A phenylalanine on one of the target's helices, with a binder loop gathered around it, is the landmark of this site. The target is a tetracyclin repressor-like C-terminal domain-containing protein from Halopseudomonas pachastrellae, and the binder is a nanobody. All structures and changes in binding described here are computed, not measured.

Target sequence: MHVVSPSLVSPEQRFAAALKQAQAAGEIRPEVDCDRLARLLQAQVIGLRCFTERATDAAHFVELAEDMGALLATYLTP

Starting nanobody: QVQLVESGGGLVQAGGSLRLSCAASGSIFLFAIWGWYRQAPGKQRELVAAITPEDITSYADSVKGRFTLSRDNAKNTVYLQMNSLKPEDTAVYYCNVRFRDQYWGQGTQVTVSS

Residues are numbered sequentially along each chain, not by an antibody scheme. The landmark is target F61, which meets T52, I56 and S58 of the binder's CDR2 loop. CDR1 lies against target residues including L41, A65 and L72, while CDR3 reaches E66, A73 and L76. Each mutant is built on the best design so far, called the parent, and compared with it.

## Mutant 1: A50G

The binder bearing A50G is predicted to stick to the target less well than the parent. Binder A50, in CDR2, only grazes target F61 and V62, and with glycine there the complex has no reliable modelled arrangement. Losing a methyl group may leave a gap or loosen the backbone.

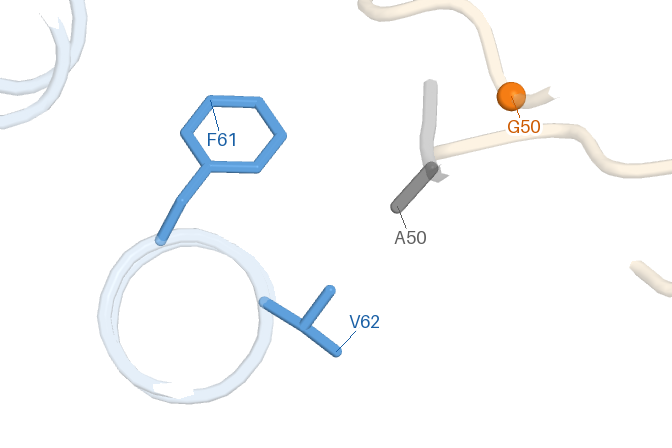
A50G near target F61 and V62, with the old side chain gray, the new one orange and target residues blue. Each close-up shows one of several predicted models, with close polar atoms joined by dashes; a bond that most other predictions lack is treated as absent in the text.

## Mutant 2: I33Y

For I33Y, the computed result is a loss of binding relative to the parent. Binder I33, in CDR1, rests on target A65 and E66. The tyrosine mutant cannot be placed with confidence, so its contacts are unknown, but a large ring may be hard to fit so close to the helix.

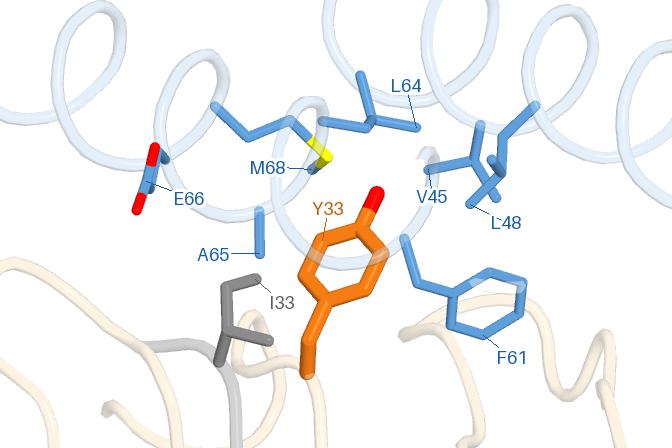
I33Y with surrounding target residues, including F61, A65 and E66.

## Mutant 3: E54S+I56Y

What E54S+I56Y does, in the model, is reduce binding. In the parent's CDR2, E54 lies against target F15 and V45, and I56 fits among V45, L48, R49 and F61. The mutant yields no trustworthy arrangement. Shortening one side chain could forfeit packing and enlarging the other could crowd the site, but the effects cannot be separated.

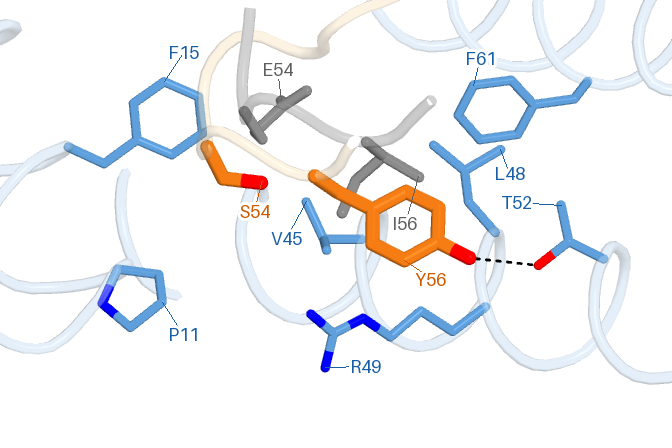
E54S+I56Y among target F15, V45, L48, R49 and F61.

## Mutant 4: L30I

With L30I, predicted binding is essentially unchanged from the parent. This CDR1 side chain trades contact with target I28 for contact with A18 and L19. One nonpolar patch seems to serve about as well as the other, and the parent keeps its leucine.

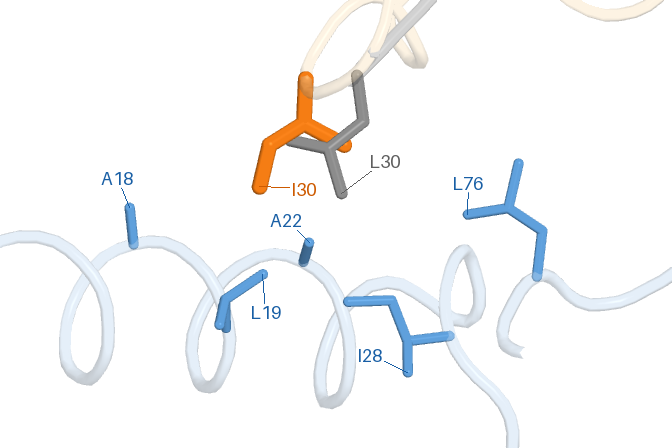
L30I beside target A18, L19 and I28.

## Mutant 5: T52V

According to the structural model, T52V increases binding to the target. Binder T52 touches target L48 and F61, whereas valine touches only F61. Valine has nearly the shape of threonine, with a methyl in place of the hydroxyl, which plausibly suits these oily surroundings.

Contacts also shift elsewhere. Binder E54 gains a salt bridge with target R14, F31 reaches F15, and S58 meets A58. Meanwhile binder F31 leaves target L76, R98 leaves V62, and F99 leaves A73. The benefit may therefore come partly from a reseating of the binder. This mutant becomes the parent.

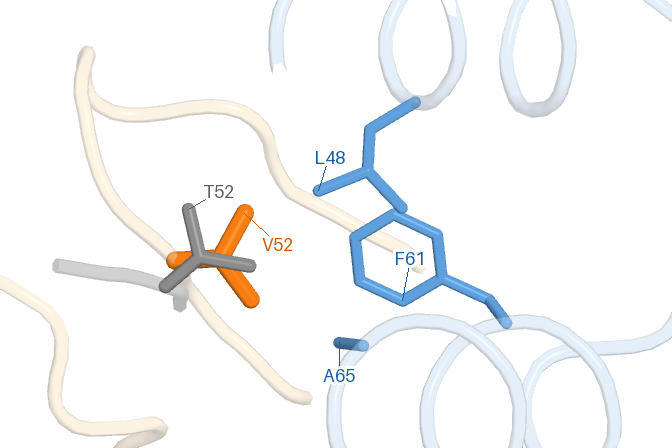
T52V next to target L48, F61 and A65.

## Mutant 6: I56V+S58V

The I56V+S58V variant is predicted to bind the target better. At binder position 56, the shorter valine keeps target R49 and F61 but gives up V45, L48 and T52. At position 58, valine retains the serine's contacts with target A58 and F61 and adds target T52. Binder A50 no longer packs against F61.

A more nonpolar rim around F61 is a reasonable explanation, although neither mutation can take the credit alone. Both are carried forward.

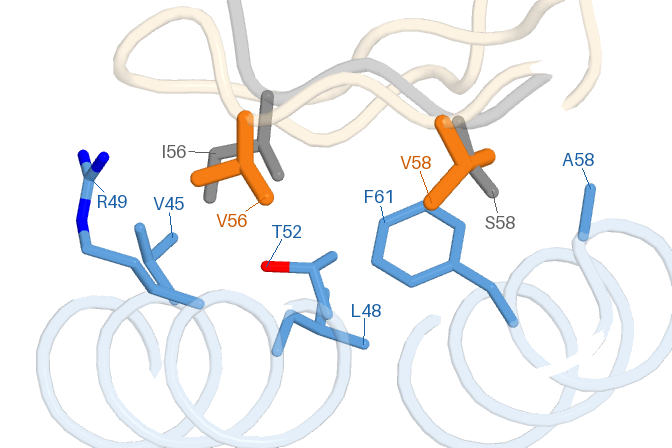
I56V+S58V around target R49, T52, A58 and F61.

## Mutant 7: R100Y

The binder bearing R100Y is expected to hold the target more weakly than the parent. Binder R100, in CDR3, lies against target L76, while tyrosine only brushes A73. A flexible arginine may follow this edge of the site better than a rigid ring. A new contact between binder F29 and target I28 apparently does not compensate.

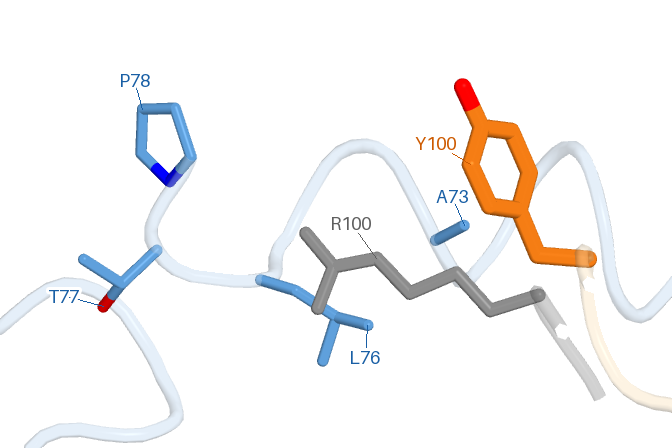
R100Y near target A73, L76, T77 and P78.

## Mutant 8: Y59N

For Y59N, the computed result is parity with the parent. Tyrosine and asparagine at this CDR2 position both just skim target A58, so the ring seems to contribute little. Binder V58 loses its contact with target T52 at no evident cost. The mutation is not kept.

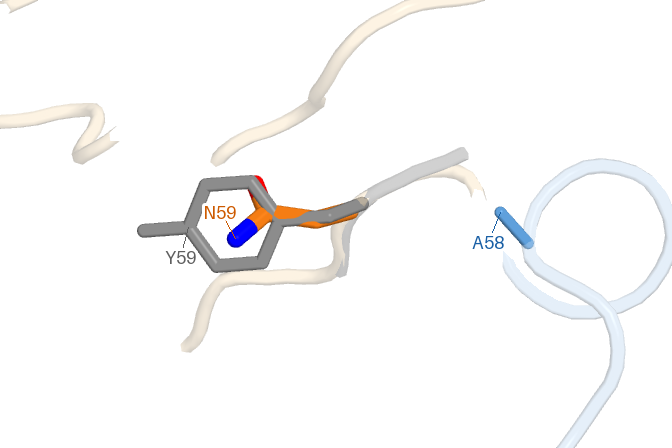
Y59N near target A58.

## Mutant 9: A50P

What A50P does is lower predicted binding. Proline presses on target F61 and V62, where the parent's alanine only grazes V62, and binder L30 gains target A18. However, L47 in the binder's framework loses V62. Proline restricts the backbone and removes an amide hydrogen, so it may distort the strand. With glycine also faring worse, position 50 seems to favor a small side chain on an undisturbed backbone.

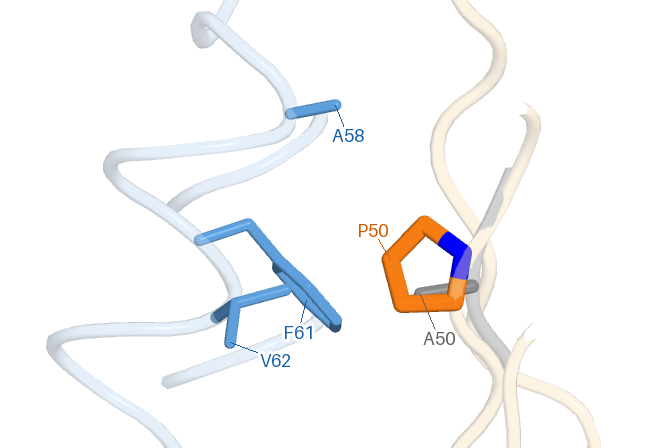
A50P against target A58, F61 and V62.

## Mutant 10: V56A+R98T

With V56A+R98T, predicted binding is far weaker than the parent's. Alanine at binder position 56 keeps target R49 but loses F61. In CDR3, R98 had packed against target E66 and formed a salt bridge with it, and threonine makes no lasting contact. Binder L30 gains target A18 and V52 gains L48, but two separate parts of the interface have been pared back. How the loss divides between them is unknown.

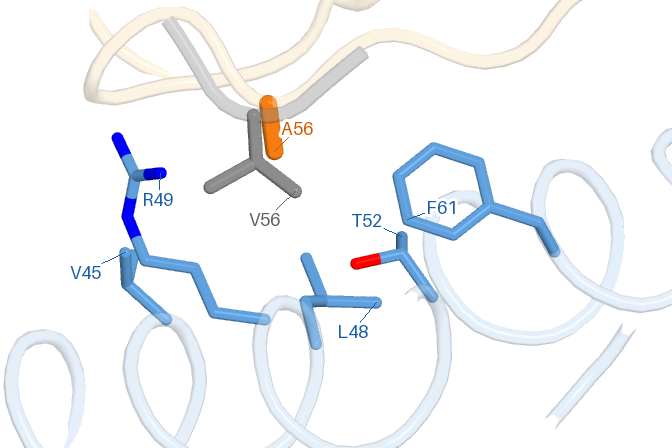
V56A, from V56A+R98T, near target L48, R49 and F61.

## Mutant 11: I33P

According to the structural model, I33P decreases binding. Proline stays on target A65 but loses the isoleucine's contact with E66, and it may also strain the backbone. New contacts appear elsewhere: binder S27 hydrogen-bonds to target E27, F31 meets A18, and V52 meets L48. Added contacts do not by themselves make a better design.

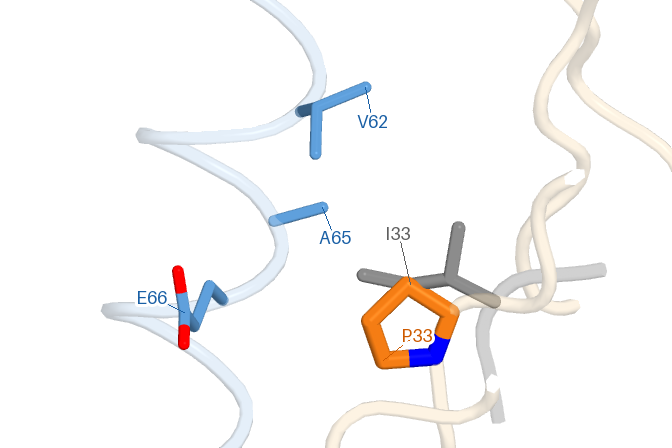
I33P beside target V62, A65 and E66.

## Mutant 12: F31W

The F31W variant is predicted to bind the target better. Binder F31, in CDR1, occupies a nonpolar pocket formed by target L41, L48, M68, G69 and L72. Tryptophan keeps all of these, extends to V45, and forms a hydrogen bond to the backbone of A65. Its larger ring probably fills the pocket more completely, and its NH offers a donor that phenylalanine lacks.

Next door, binder L30 gains target A18 and L19, while farther away V58 loses target T52. This mutant becomes the parent.

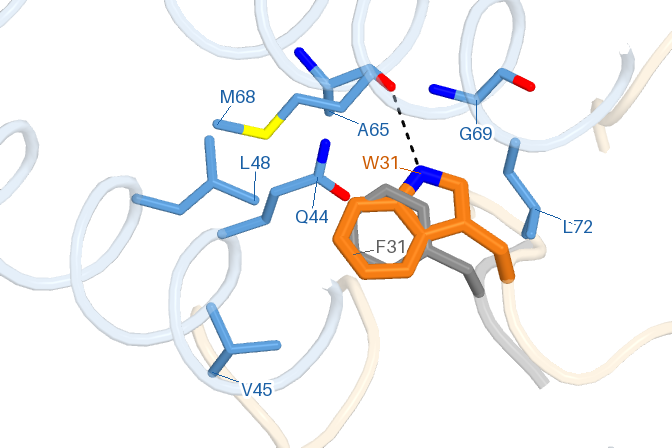
F31W among target V45, L48, A65, M68, G69 and L72.

## Mutant 13: I33G

The binder bearing I33G is predicted to stick far less well than the parent. Glycine makes no stable contact where isoleucine covered target A65 and E66. Binder W31 also loses its hydrogen bond to A65 and its packing on G69. The side chain at position 33 thus appears both to cover the target helix and to help position the tryptophan.

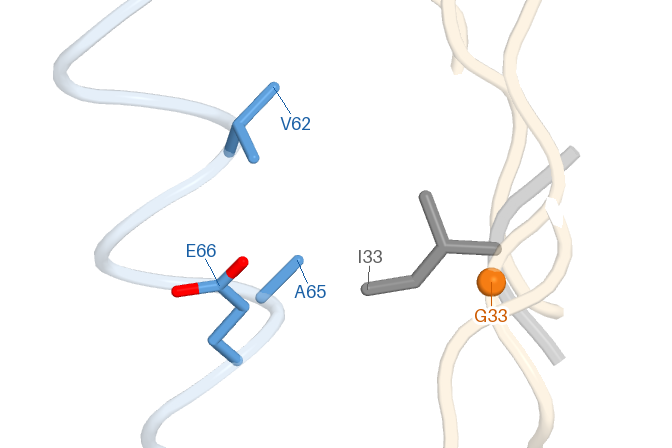
I33G near target V62, A65 and E66.

## Mutant 14: D55Q

For D55Q, computed binding comes out level with the parent. Neither side chain at this CDR2 position has a persistent target contact, which would explain why removing the charge matters little. Binder W31 gains target Q44, and E54 loses F15. The parent stays as it is.

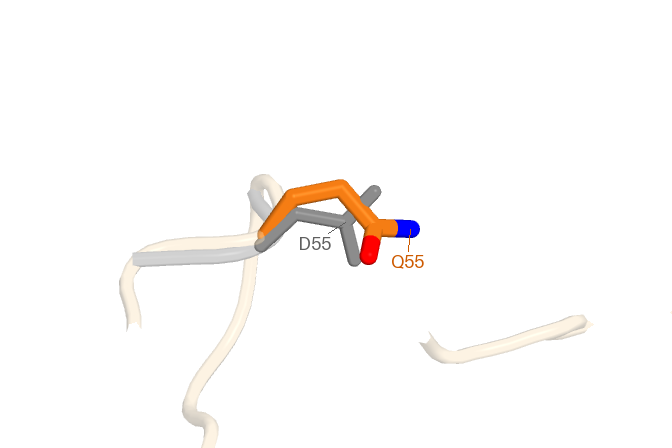
D55Q, with no target residue close enough to be drawn.

## Mutant 15: W31F+P53L

What W31F+P53L does, in the model, is weaken binding. Phenylalanine at binder position 31 keeps target L41 and L72 and picks up L19, but loses V45, L48, M68, G69 and the hydrogen bond to A65. Binder F29 also leaves target L72, and L30 leaves F15 and A18.

In CDR2, leucine keeps the proline's contact with target F15 and adds V45, while binder D55 gains a salt bridge with R49. The outcome agrees with the earlier advantage of tryptophan, but the effect of P53L alone is unknown.

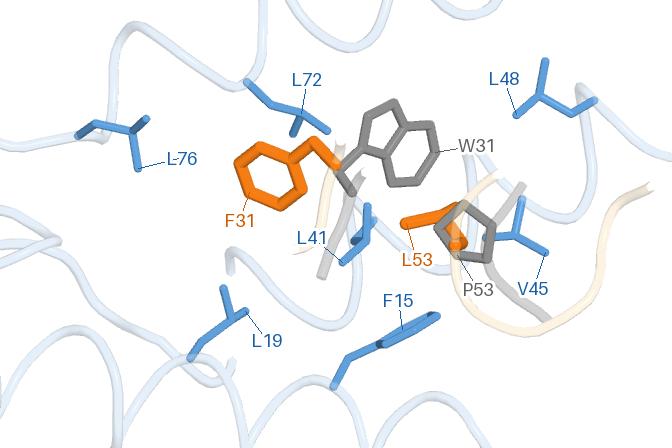
W31F+P53L among target F15, L19, L41, V45 and L72.

## Mutant 16: I33F+A50G

With I33F+A50G, the prediction is weaker binding than the parent's. The ring at binder position 33 lies against target F61 and V62 instead of A65 and E66, and glycine at 50 loses the alanine's light touch on V62. A50G was unfavorable alone on an earlier parent, so the phenylalanine cannot be singled out, though the pair offers no support for a ring at 33.

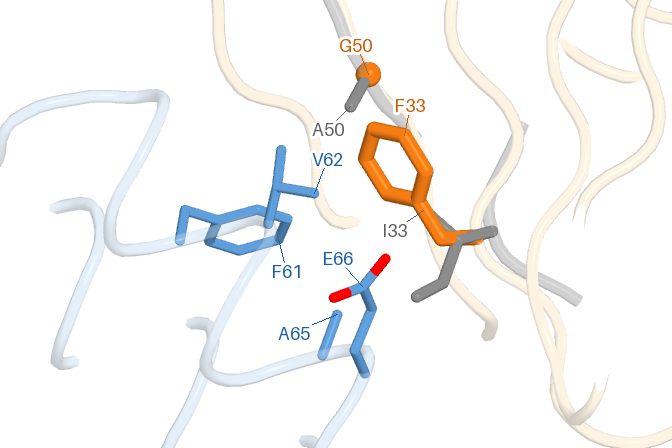
I33F+A50G beside target F61, V62, A65 and E66.

## Mutant 17: Y59S

According to the structural model, Y59S leaves binding about where it was. Serine, like tyrosine, makes only glancing contact with target A58. Together with Y59N, this suggests that binder position 59 is peripheral and tolerates small polar residues. The mutation is not kept.

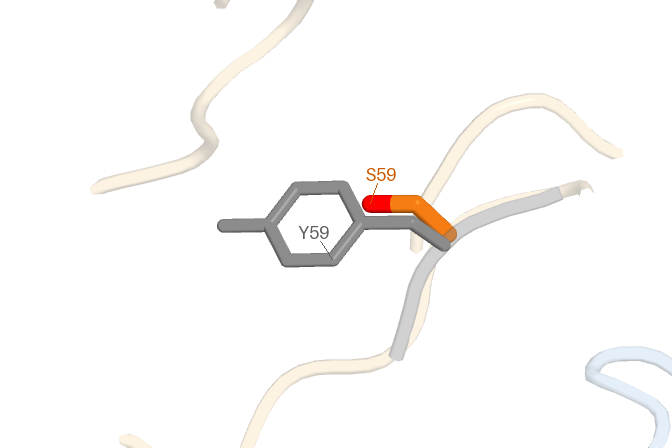
Y59S, with no target residue near enough to be drawn.

## Mutant 18: R98H

The R98H variant is predicted to bind about as well as the parent. Histidine still packs against target E66 and replaces the salt bridge with a hydrogen bond, while binder E54 loses target F15. A full positive charge therefore seems dispensable here. With no gain, the parent keeps R98.

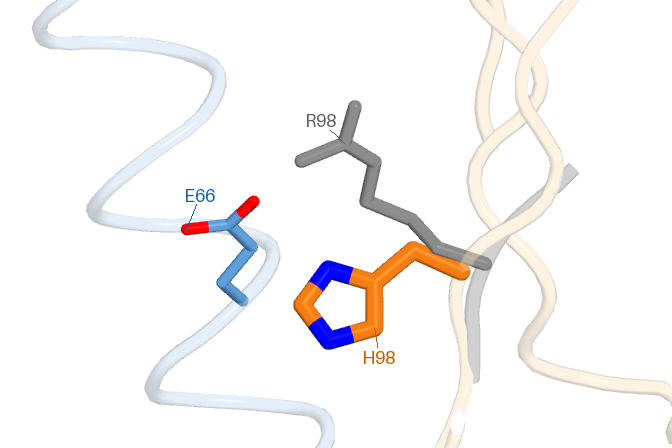
R98H facing target E66.

## Mutant 19: I33L+R98E

The binder bearing I33L+R98E is expected to hold the target about as well as the parent. Leucine keeps target A65 but loses E66. Glutamate at binder position 98 still packs against E66, although this brings two negative charges close together. Binder W31 gains target Q44 but loses G69 and its hydrogen bond to A65, and E54 loses F15.

These contacts do not explain why the prediction holds up. They do caution against treating either the salt bridge at 98 or the tryptophan's hydrogen bond as essential. Neither mutation is kept.

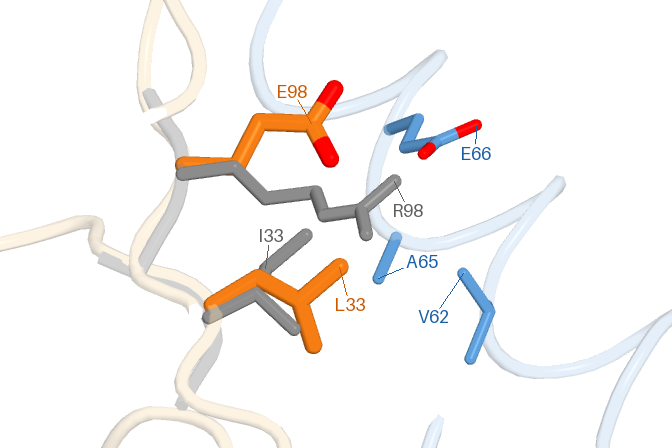
I33L+R98E beside target V62, A65 and E66.

## What this target wants

The best design is mutant 12, which carries F31W+T52V+I56V+S58V. It is predicted to bind far better than the starting nanobody, and its modelled interface is moderately confident.

Final nanobody: QVQLVESGGGLVQAGGSLRLSCAASGSIFLWAIWGWYRQAPGKQRELVAAIVPEDVTVYADSVKGRFTLSRDNAKNTVYLQMNSLKPEDTAVYYCNVRFRDQYWGQGTQVTVSS

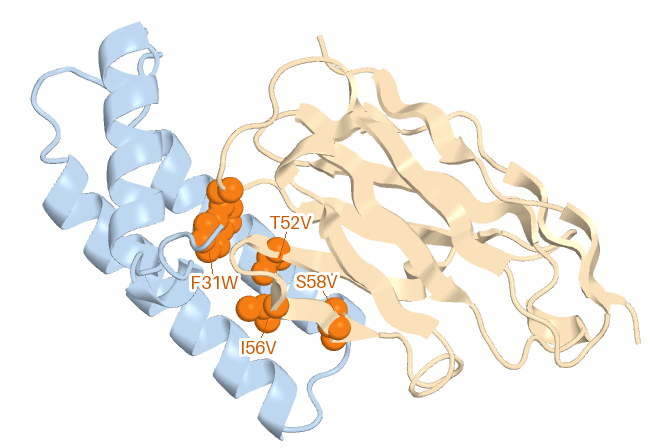
The whole final complex, with the target pale blue, the binder pale orange and side chains that differ from the start as orange spheres.

The predictions favor a mostly nonpolar binder surface built around two regions. One is the pocket lined by target L41, V45, L48, M68, G69 and L72, where tryptophan at binder position 31 does better than phenylalanine. Nearby, position 33 suits a branched aliphatic side chain against target A65: isoleucine, or possibly leucine. The other region is target F61, best surrounded by valines at binder positions 52, 56 and 58, the last two supported only as a pair. Position 50 does best as alanine.

Around these regions, binder F29 and F99 cover target L72 and L76, L30 and P53 meet F15, and framework L47 rests on A58 and V62. Binder E54 pairs with target R14 and makes a backbone hydrogen bond to R49, though its contribution is never tested alone. Arginine is preferred to tyrosine at binder position 100. Position 98 appears to need, if anything, reach to target E66 more than a particular charge, and positions 55 and 59 tolerate the polar replacements tried.

The predictions argue against glycine or proline at binder positions 33 and 50, aromatic rings at 33, the E54S+I56Y combination, and shortening the side chains at 56 and 98 together.